The binder, a nanobody, covered a patch of bacterial large ribosomal subunit protein uL22 where the end of a helix ran into a largely nonpolar loop, flanked by a second helix and by strands bearing aromatic and charged side chains. All structures and binding effects here were computed rather than measured, and may be mistaken.

Target sequence: MEIKAQLNYFRVSPRKARAVAQLVVGLPVNTAITQLTFARKRSVPALVKLLKSAIANAKNNFRLDSKNLYVKEFRIDEAPPLKRHMPRARGRATPIKKRGSHISLVLEETKPKTQEKLKNRRNKKINT

Starting nanobody, numbered sequentially rather than by an antibody scheme: EVQLVESGGGLVQAGGSLRLSCVASGIIVETRTMAWYRQPPGNERDWVATINPVGAVAADSVKGRFTVSRDNAKNTLYLQMNSLEPEDTATYYCWDVKSRIWGQGTLVTVSS

Backbone model:
């Protein structure tokens, strides 16, 4: 079961955001929050908010226990600049420099469900 | 194909030590985020520790007693368990985050 969340047009460069995201991939979600908070980077508050939002979605909409959730993916893509519609106005006194990131977060449940086990067709072990 | 094989489990007295091994194939352990989980009898699997290329994090319940490490030349993940207690009795599993492959587990029994 995957839980997805996005934060688009976040005003942090993709490289800085990726460095922070790498700290928490593979961790249980509660541990991930602690590790992010300890890092004390400027991008942390937004990333923690996004993570908490995804956890709340998992609890409220799917009744998943946060104890069993881990960070599967934390992807950072470059966002296009806003206000690209003013490309070459005559006055070049209009500074347009907006670096941004599209952030994609995927949470997943770590425990295989009984139904999932059967679907995996572990029948190879029962090669009777 | 990713395969993980745990070994090193067994019966040990409380206060003792044990080192578990997880030999990997189909991945390069050095570059992966990998974890140890344990399942006590009759209970759900619990997270024990995770290691990635930048470091390792352990659960509070085992912090200071368990250490995760790896031997890149042998492509093997280790769990060093010290000061074992009866509540550490469980089947221990190695897990690769990216492939979602689990090992078959190795049983650790701690008696008093």
């Amino acid at each position: 079961m995957e839980i997805k969340a996005q934060l688009n047009y976040f005003r942090v460069s993709p490289r800085k955001a990726r460095a922070v995201a790498q700290l928490v991939v593979g961790l249980p979600v509660n541990t991930a929050i602690t590790q992010l908070t300890f890092a004390r980077k400027r991008s942390v508050p937004a990333l923690v908010k996004l993570l908490k939002s995804a956890i709340a979605n998992a609890k409220n909409n799917f009744r998943l226990d946060s104890k069993n959730l881990y960070v599967k993916e934390f992807r950072i893509d470059e966002a296009p600049p806003l206000k690209r519609h003013m490309p070459r106005a005559r006055g070049r006194a209009t500074p347009i420099k907006k670096r941004g990131s599209h952030i994609s977060l995927v949470l997943e449940e770590t425990k295989p469900k009984t139904q999932e086990k059967l679907k995996n067709r572990r029948n190879k072990k029962i090669n009777t | 194909e990713v395969q993980l094989v745990e070994s090193g489990g067994g019966l040990v007295q409380a206060g003792g030590s044990l080192r578990l091994s997880c030999v990997a194939s189909g991945i390069i352990v050095e570059t992966r985020t990998m974890a140890w989980y344990r399942q006590p009898p009759g209970n759900e699997r619990d997270w024990v520790a995770t290691i990635n290329p930048v470091g390792a994090v352990a659960a509070d319940s085992v912090k200071g007693r368990f250490t995760v490490s790896r031997d890149n030349a042998k492509n093997t993940l280790y769990l060093q368990m010290n000061s074992l207690e009866p509540e550490d009795t469980a089947t221990y599993y190695c897990w690769d985050v990216k492939s979602r492959i689990w090992g078959q587990g190795t049983l650790v029994t701690v008696s008093s």

At the start, the binder's CDR2 lay against target Gly26, Leu27 and Gln35, and its CDR3 against Tyr70 and Glu108. Its framework touched target Pro28, Thr31 and Thr110. Each design was made from, and compared with, the best so far, called the parent sequence.

## Design 1: positions 54, 56 and 98

With alanine in place of Val54 and threonine in place of Ala56 in CDR2, plus arginine in place of Lys98 in CDR3, predicted binding was improved. Val54 had only grazed target Gln22, whereas alanine rested against Leu23, and binder Asn52 gained a hydrogen bond to the target's Val25 backbone. Positions 56 and 98 made no lasting contact before or after. The smaller side chain may have let CDR2 settle closer, though it was not tested alone. This became the parent sequence.

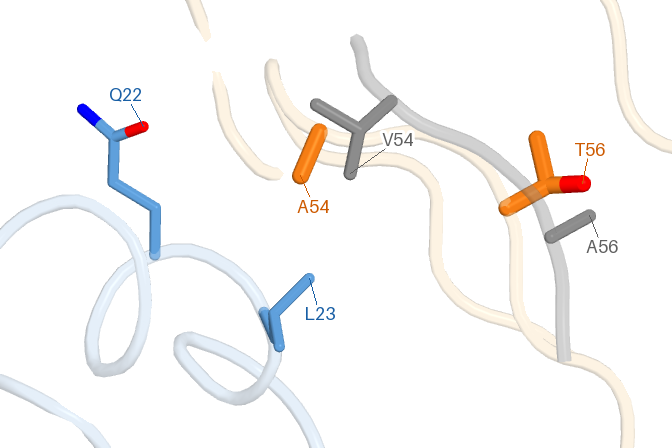
Alanine in place of Val54 and threonine in place of Ala56 near target Gln22 and Leu23, with old side chains gray, new ones orange and target residues blue. Here and below, any dashes link polar atoms that lie close in one sampled model; only those that persist from model to model count as bonds in the text.

## Design 2: positions 33, 97 and 100

Arginine in place of both Thr33 (CDR1) and Val97 (CDR3), with lysine in place of Arg100 (CDR3), greatly reduced predicted binding. No reliable pose emerged. Thr33 had packed against target Val25 and Val97 against Tyr70, while Arg100 formed a salt bridge with Glu108. Long, charged arginines probably suited the two nonpolar contacts poorly.

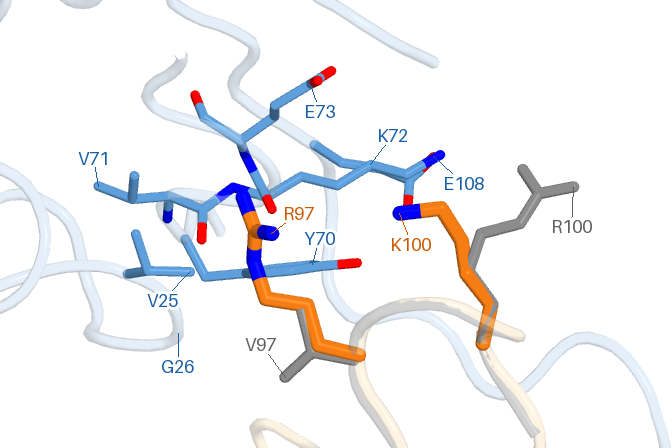
Arginine in place of Val97 and lysine in place of Arg100, overlaid on the parent pose near target Tyr70, Lys72 and Glu108.

## Design 3: positions 52, 95 and 97

Serine in place of Asn52, tyrosine in place of Trp95 and threonine in place of Val97 left predicted binding sharply reduced. The binder could not be placed with confidence. Asn52 had hydrogen-bonded to the backbone of target Gln22 and Val25, which serine may have been too short to reach. The two CDR3 substitutions also offered less nonpolar surface to target Tyr70.

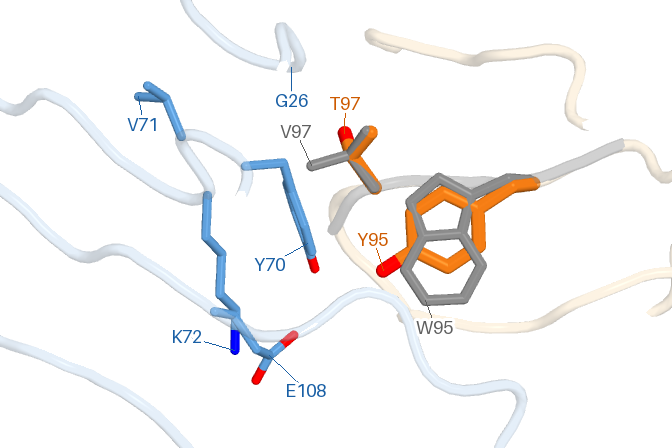
Threonine in place of Val97 and tyrosine in place of Trp95, overlaid on the parent pose near target Tyr70.

## Design 4: position 50

With serine in place of Thr50 in CDR2, predicted binding was greatly reduced. Threonine had hydrogen-bonded to the backbone of target Gly26 and packed against Gly26 and Leu27. Serine only brushed them, and binder Ala54 lost target Leu23. Serine keeps the hydroxyl, so the missing methyl group probably both filled space and oriented the hydrogen bond.

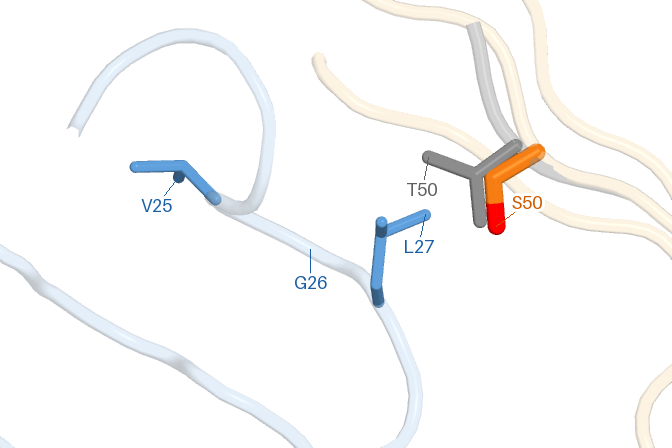
Serine in place of Thr50 beside target Gly26 and Leu27.

## Design 5: positions 33, 50 and 52

This design had serine in place of Thr33, asparagine in place of Thr50 and leucine in place of Asn52, and predicted binding was reduced. Ser33 hydrogen-bonded to the target's Val25 backbone, and Asn50 kept the bond to Gly26. Leu52 packed against target Leu23 and Leu27, but its side chain could not make asparagine's hydrogen bonds. Binder Ala54 and Val97 also lost their contacts, suggesting a shifted fit.

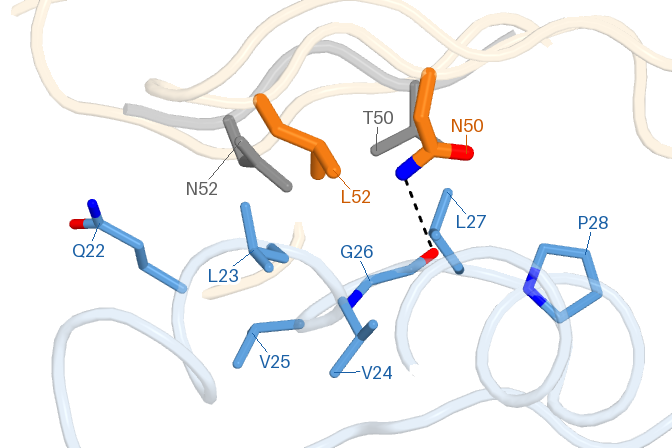
Leucine in place of Asn52 and asparagine in place of Thr50 along target Gln22 to Pro28.

## Design 6: positions 33, 50 and 100

Valine in place of Thr33, glutamine in place of Thr50 and lysine in place of Arg100 reduced predicted binding. Val33 still touched target Val25, and Lys100 kept the salt bridge to Glu108. Gln50 bonded to the backbone of target Val25 and Leu27 instead of Gly26. Its length may have displaced CDR2, since binder Asn52 lost its bond to Val25 and Ala54 lost Leu23.

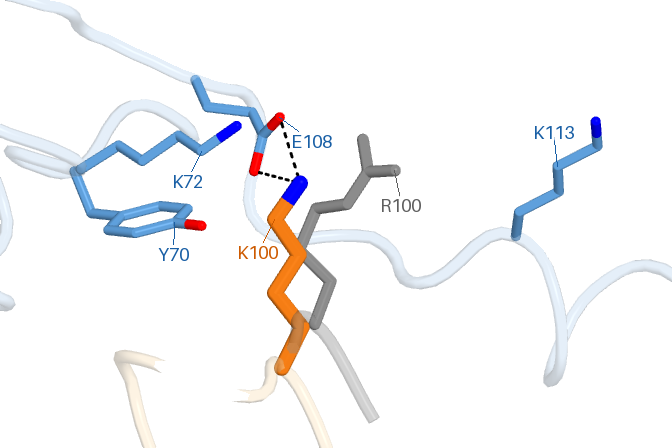
Lysine in place of Arg100 near target Lys72, Glu108 and Lys113.

## Design 7: position 33

Tryptophan in place of Thr33 gave much reduced predicted binding. No dependable pose was found. The large ring probably did not fit where compact threonine had met target Val25.

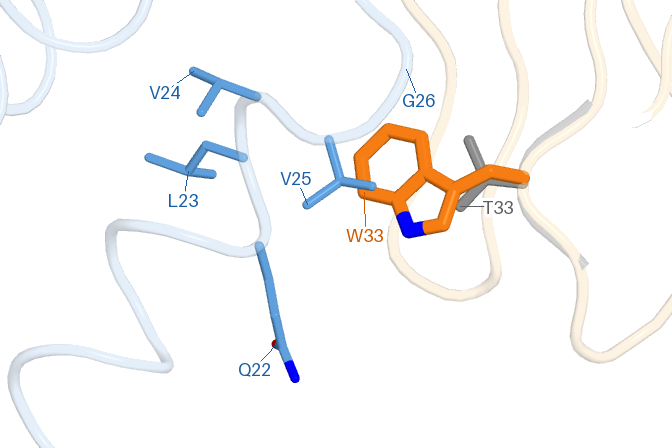
Tryptophan in place of Thr33, overlaid on the parent pose near target Val25 and Gly26.

## Design 8: positions 33, 54 and 100

With serine in place of Thr33, proline in place of Ala54 and aspartate in place of Arg100, predicted binding was strongly reduced. The pose was uncertain. Serine offered less surface to target Val25, proline could have distorted the turn at Leu23, and aspartate could not pair with Glu108. Their separate effects were unknown.

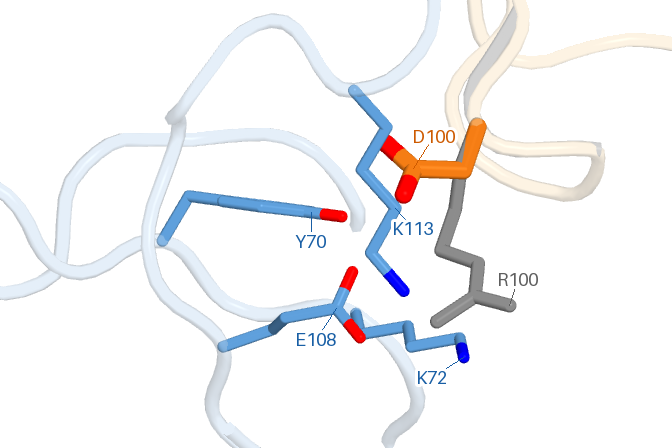
Aspartate in place of Arg100, overlaid on the parent pose near target Lys72 and Glu108.

## Design 9: positions 50, 54 and 100

Leucine in place of both Thr50 and Ala54, with asparagine in place of Arg100, reduced predicted binding by a wide margin. No trustworthy complex resulted. The leucines may have crowded target Leu23 and Leu27, and the side chains that had bonded to its Gly26 and Glu108 were gone.

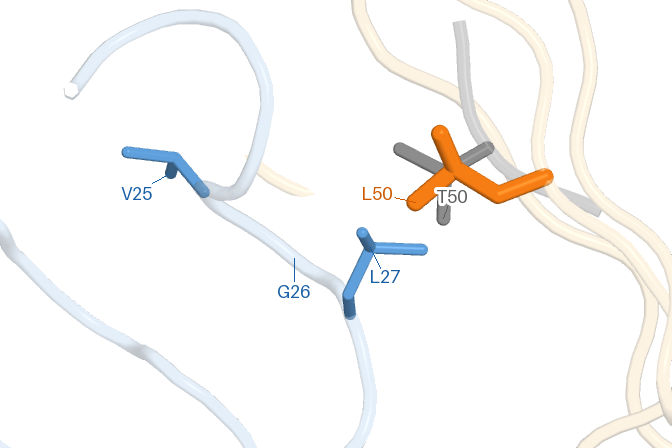
Leucine in place of Thr50 beside target Gly26 and Leu27.

## Design 10: positions 97, 100 and 101

CDR3 received arginine in place of Val97, phenylalanine in place of Arg100 and leucine in place of Ile101, and predicted binding was greatly reduced. The binder had no clear placement. Ile101 had made no stable contact. As in design 2, arginine may have fitted badly beside target Tyr70 and the positively charged Lys72, and here the salt bridge to Glu108 was also removed.

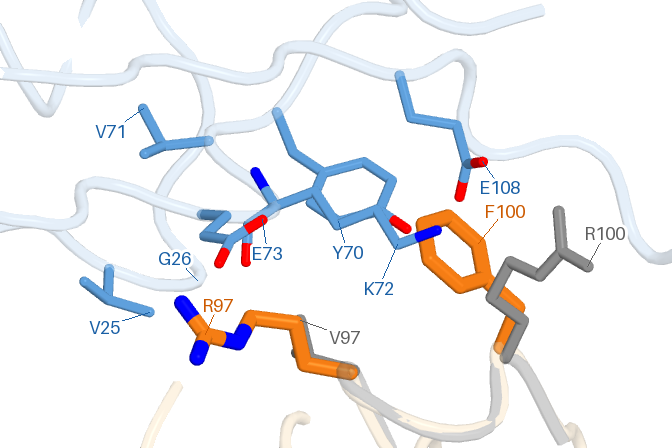
Phenylalanine in place of Arg100 and arginine in place of Val97, overlaid on the parent pose near target Tyr70, Lys72 and Glu108.

## Design 11: position 53

Leucine in place of Pro53 in CDR2 improved predicted binding. Neither residue consistently touched the target, so direct contacts did not explain the gain. Removing proline's backbone constraint may have helped the loop position its neighbors. This became the parent sequence.

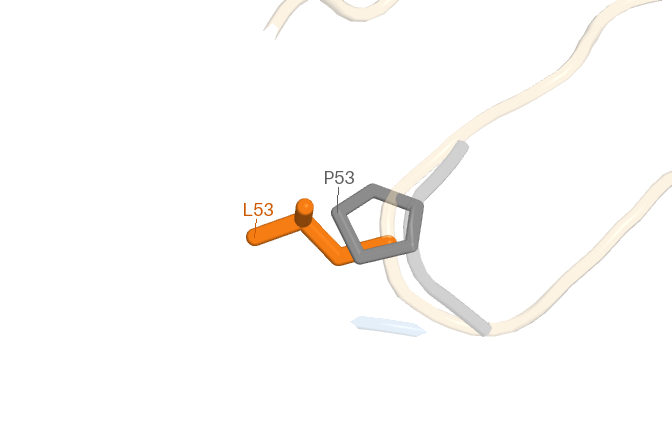
Leucine in place of Pro53, with no target residue near enough to draw.

## Design 12: positions 50, 54 and 100

Asparagine in place of Thr50, glutamine in place of Ala54 and leucine in place of Arg100 left predicted binding far reduced. No convincing pose remained. Ala54 had nestled against target Gln22 and Leu23, where glutamine may have been too long. The design also gave up threonine's fit at target Gly26 and the salt bridge to Glu108.

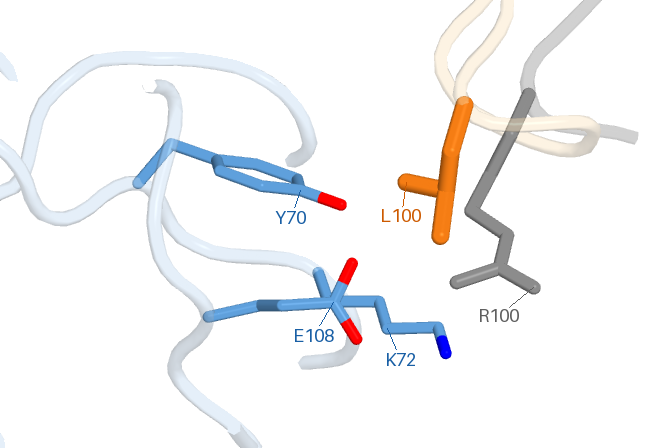
Leucine in place of Arg100 near target Tyr70, Lys72 and Glu108.

## Design 13: position 97

With tyrosine in place of Val97, predicted binding was sharply reduced. Valine had touched only target Tyr70, while tyrosine also reached Val25 and Lys72, and binder Trp102 gained target Pro112. These added contacts did not account for the loss, though the bulky ring may have strained the overall fit.

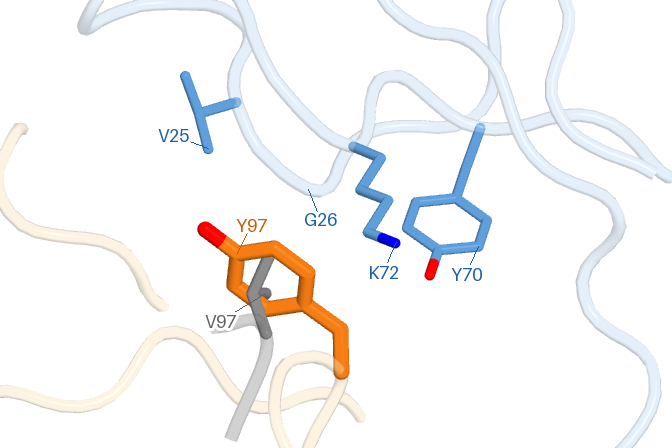
Tyrosine in place of Val97 among target Val25, Tyr70 and Lys72.

## Design 14: position 28

Alanine in place of Ile28 in CDR1 left predicted binding essentially unchanged. Neither side chain had a lasting contact with the target, and the substitution was not kept.

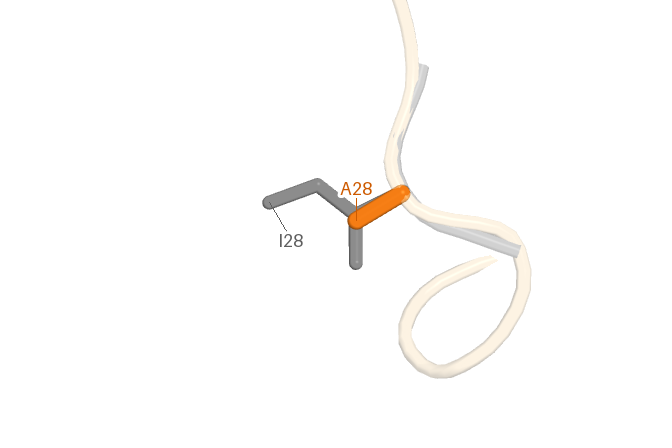
Alanine in place of Ile28, with the parent overlaid on the new pose and no target residue near enough to draw.

## Design 15: positions 33, 55 and 100

Given valine in place of Thr33, glutamine in place of Gly55 and aspartate in place of Arg100, predicted binding was improved. Val33 kept the contact with target Val25. Where glycine had made no stable contact, Gln55 packed against target Leu23 and hydrogen-bonded to its backbone and to Gln35, linking the two helices.

Asp100 gave up the salt bridge and faced the like charge of target Glu108, but arginine's repulsion with Lys72 was gone. Gln55 was a plausible source of the gain, though it was never added alone. This became the parent sequence.

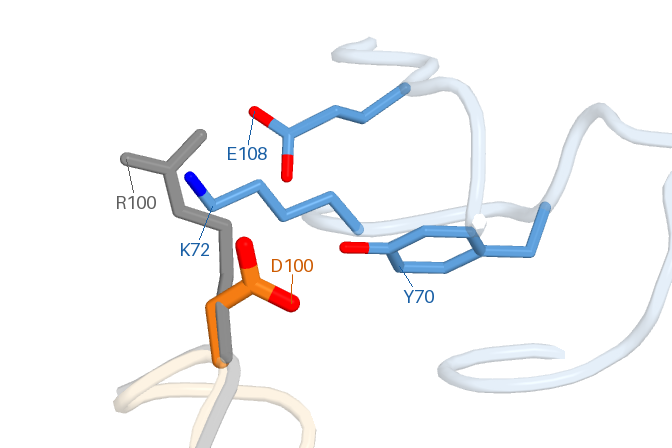
Aspartate in place of Arg100 near target Tyr70, Lys72 and Glu108.

## Design 16: positions 52, 55 and 97

Serine in place of Asn52, aspartate in place of Gln55 and isoleucine in place of Val97 greatly reduced predicted binding. The pose became unreliable. Asn52 had bonded to the backbone of target Gln22, Leu23 and Val25. Serine is shorter, and aspartate lacks Gln55's reach and its hydrogen-bond donor, so this network probably failed. Isoleucine also added bulk at target Tyr70.

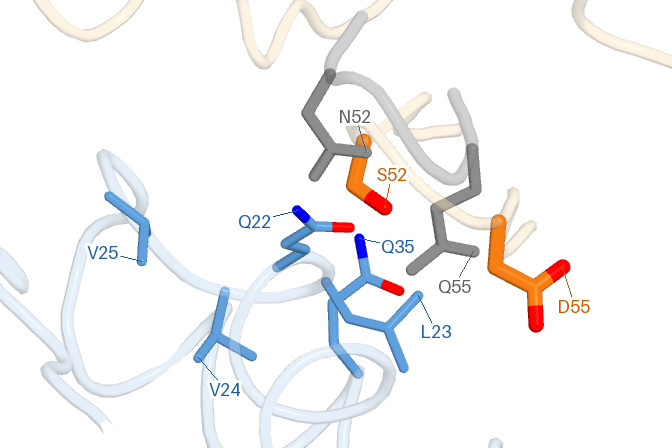
Serine in place of Asn52 and aspartate in place of Gln55 near target Gln22, Leu23, Val25 and Gln35.

## Design 17: position 33

With threonine back in place of Val33, predicted binding was about unchanged. Both similarly shaped residues packed against target Val25, although binder Trp95 lost target Thr110. Valine therefore probably contributed little to the gain in design 15. The parent sequence was retained.

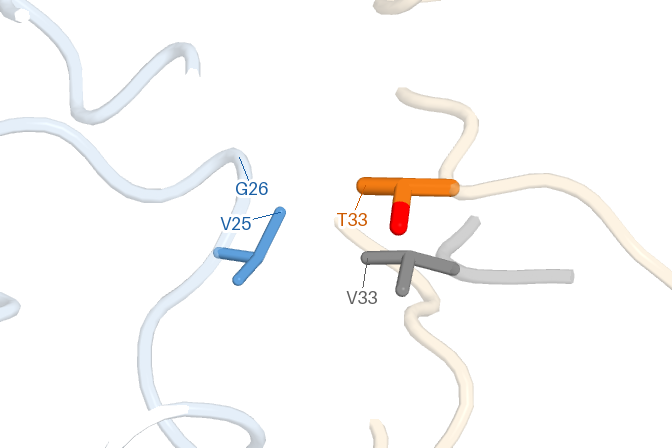
Threonine in place of Val33 beside target Val25 and Gly26.

## Design 18: positions 52, 57 and 95

Aspartate in place of Asn52, proline in place of Val57 and glycine in place of Trp95 gave severely reduced predicted binding. No credible pose was obtained. Aspartate cannot donate side-chain hydrogen bonds to the target backbone as asparagine can. Proline may have disturbed packing against target Leu27 and Gln35, and glycine removed the ring that had met Tyr70 and Thr110.

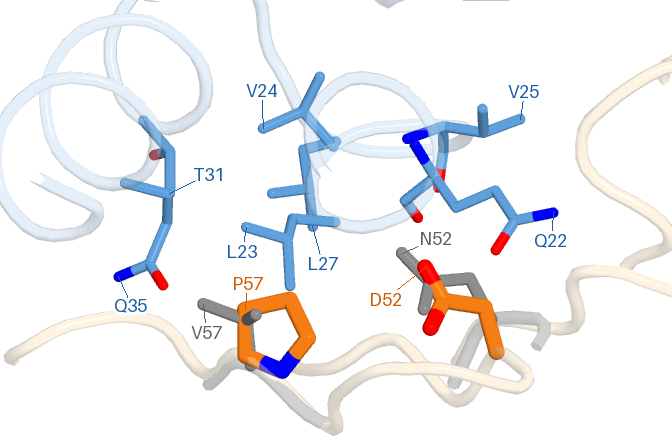
Aspartate in place of Asn52 and proline in place of Val57, overlaid on the parent pose near target Val25, Leu27 and Gln35.

## What the target favored

Design 15 was the best overall, with a confidently modelled interface and predicted binding greatly improved over the start. It carried Val33, Leu53, Ala54, Gln55, Thr56, Arg98 and Asp100.

Final sequence: EVQLVESGGGLVQAGGSLRLSCVASGIIVETRVMAWYRQPPGNERDWVATINLAQTVAADSVKGRFTVSRDNAKNTLYLQMNSLEPEDTATYYCWDVRSDIWGQGTLVTVSS

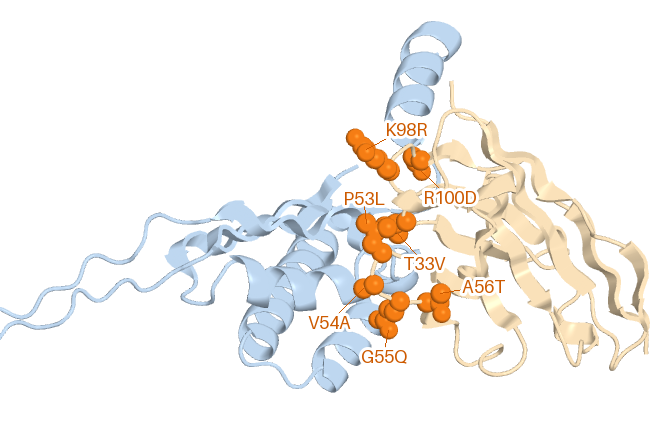
The final complex, with the target pale blue, the binder pale orange and side chains that differ from the start as orange spheres.

The predictions favored a CDR2 that hydrogen-bonded to the target's exposed backbone from Gln22 to Gly26, using threonine at binder position 50, asparagine at 52 and glutamine at 55. Small Ala54 and nonpolar Val57 packed alongside, and leucine was preferred to proline at 53. Every design replacing Thr50 or Asn52 had reduced predicted binding, although only serine at 50 was tested alone.

Elsewhere they favored compact, branched side chains: valine or threonine at binder position 33 against target Val25, and valine at 97, beside Trp95, against target Tyr70. Framework Trp47 covered target Pro28 and Thr31 but was never varied. A salt bridge to target Glu108 appeared dispensable. The predictions argued against large aromatics at 33 or 97, against trimming Thr50 and, less certainly, against arginine at 33 or 97 and bulk at 54.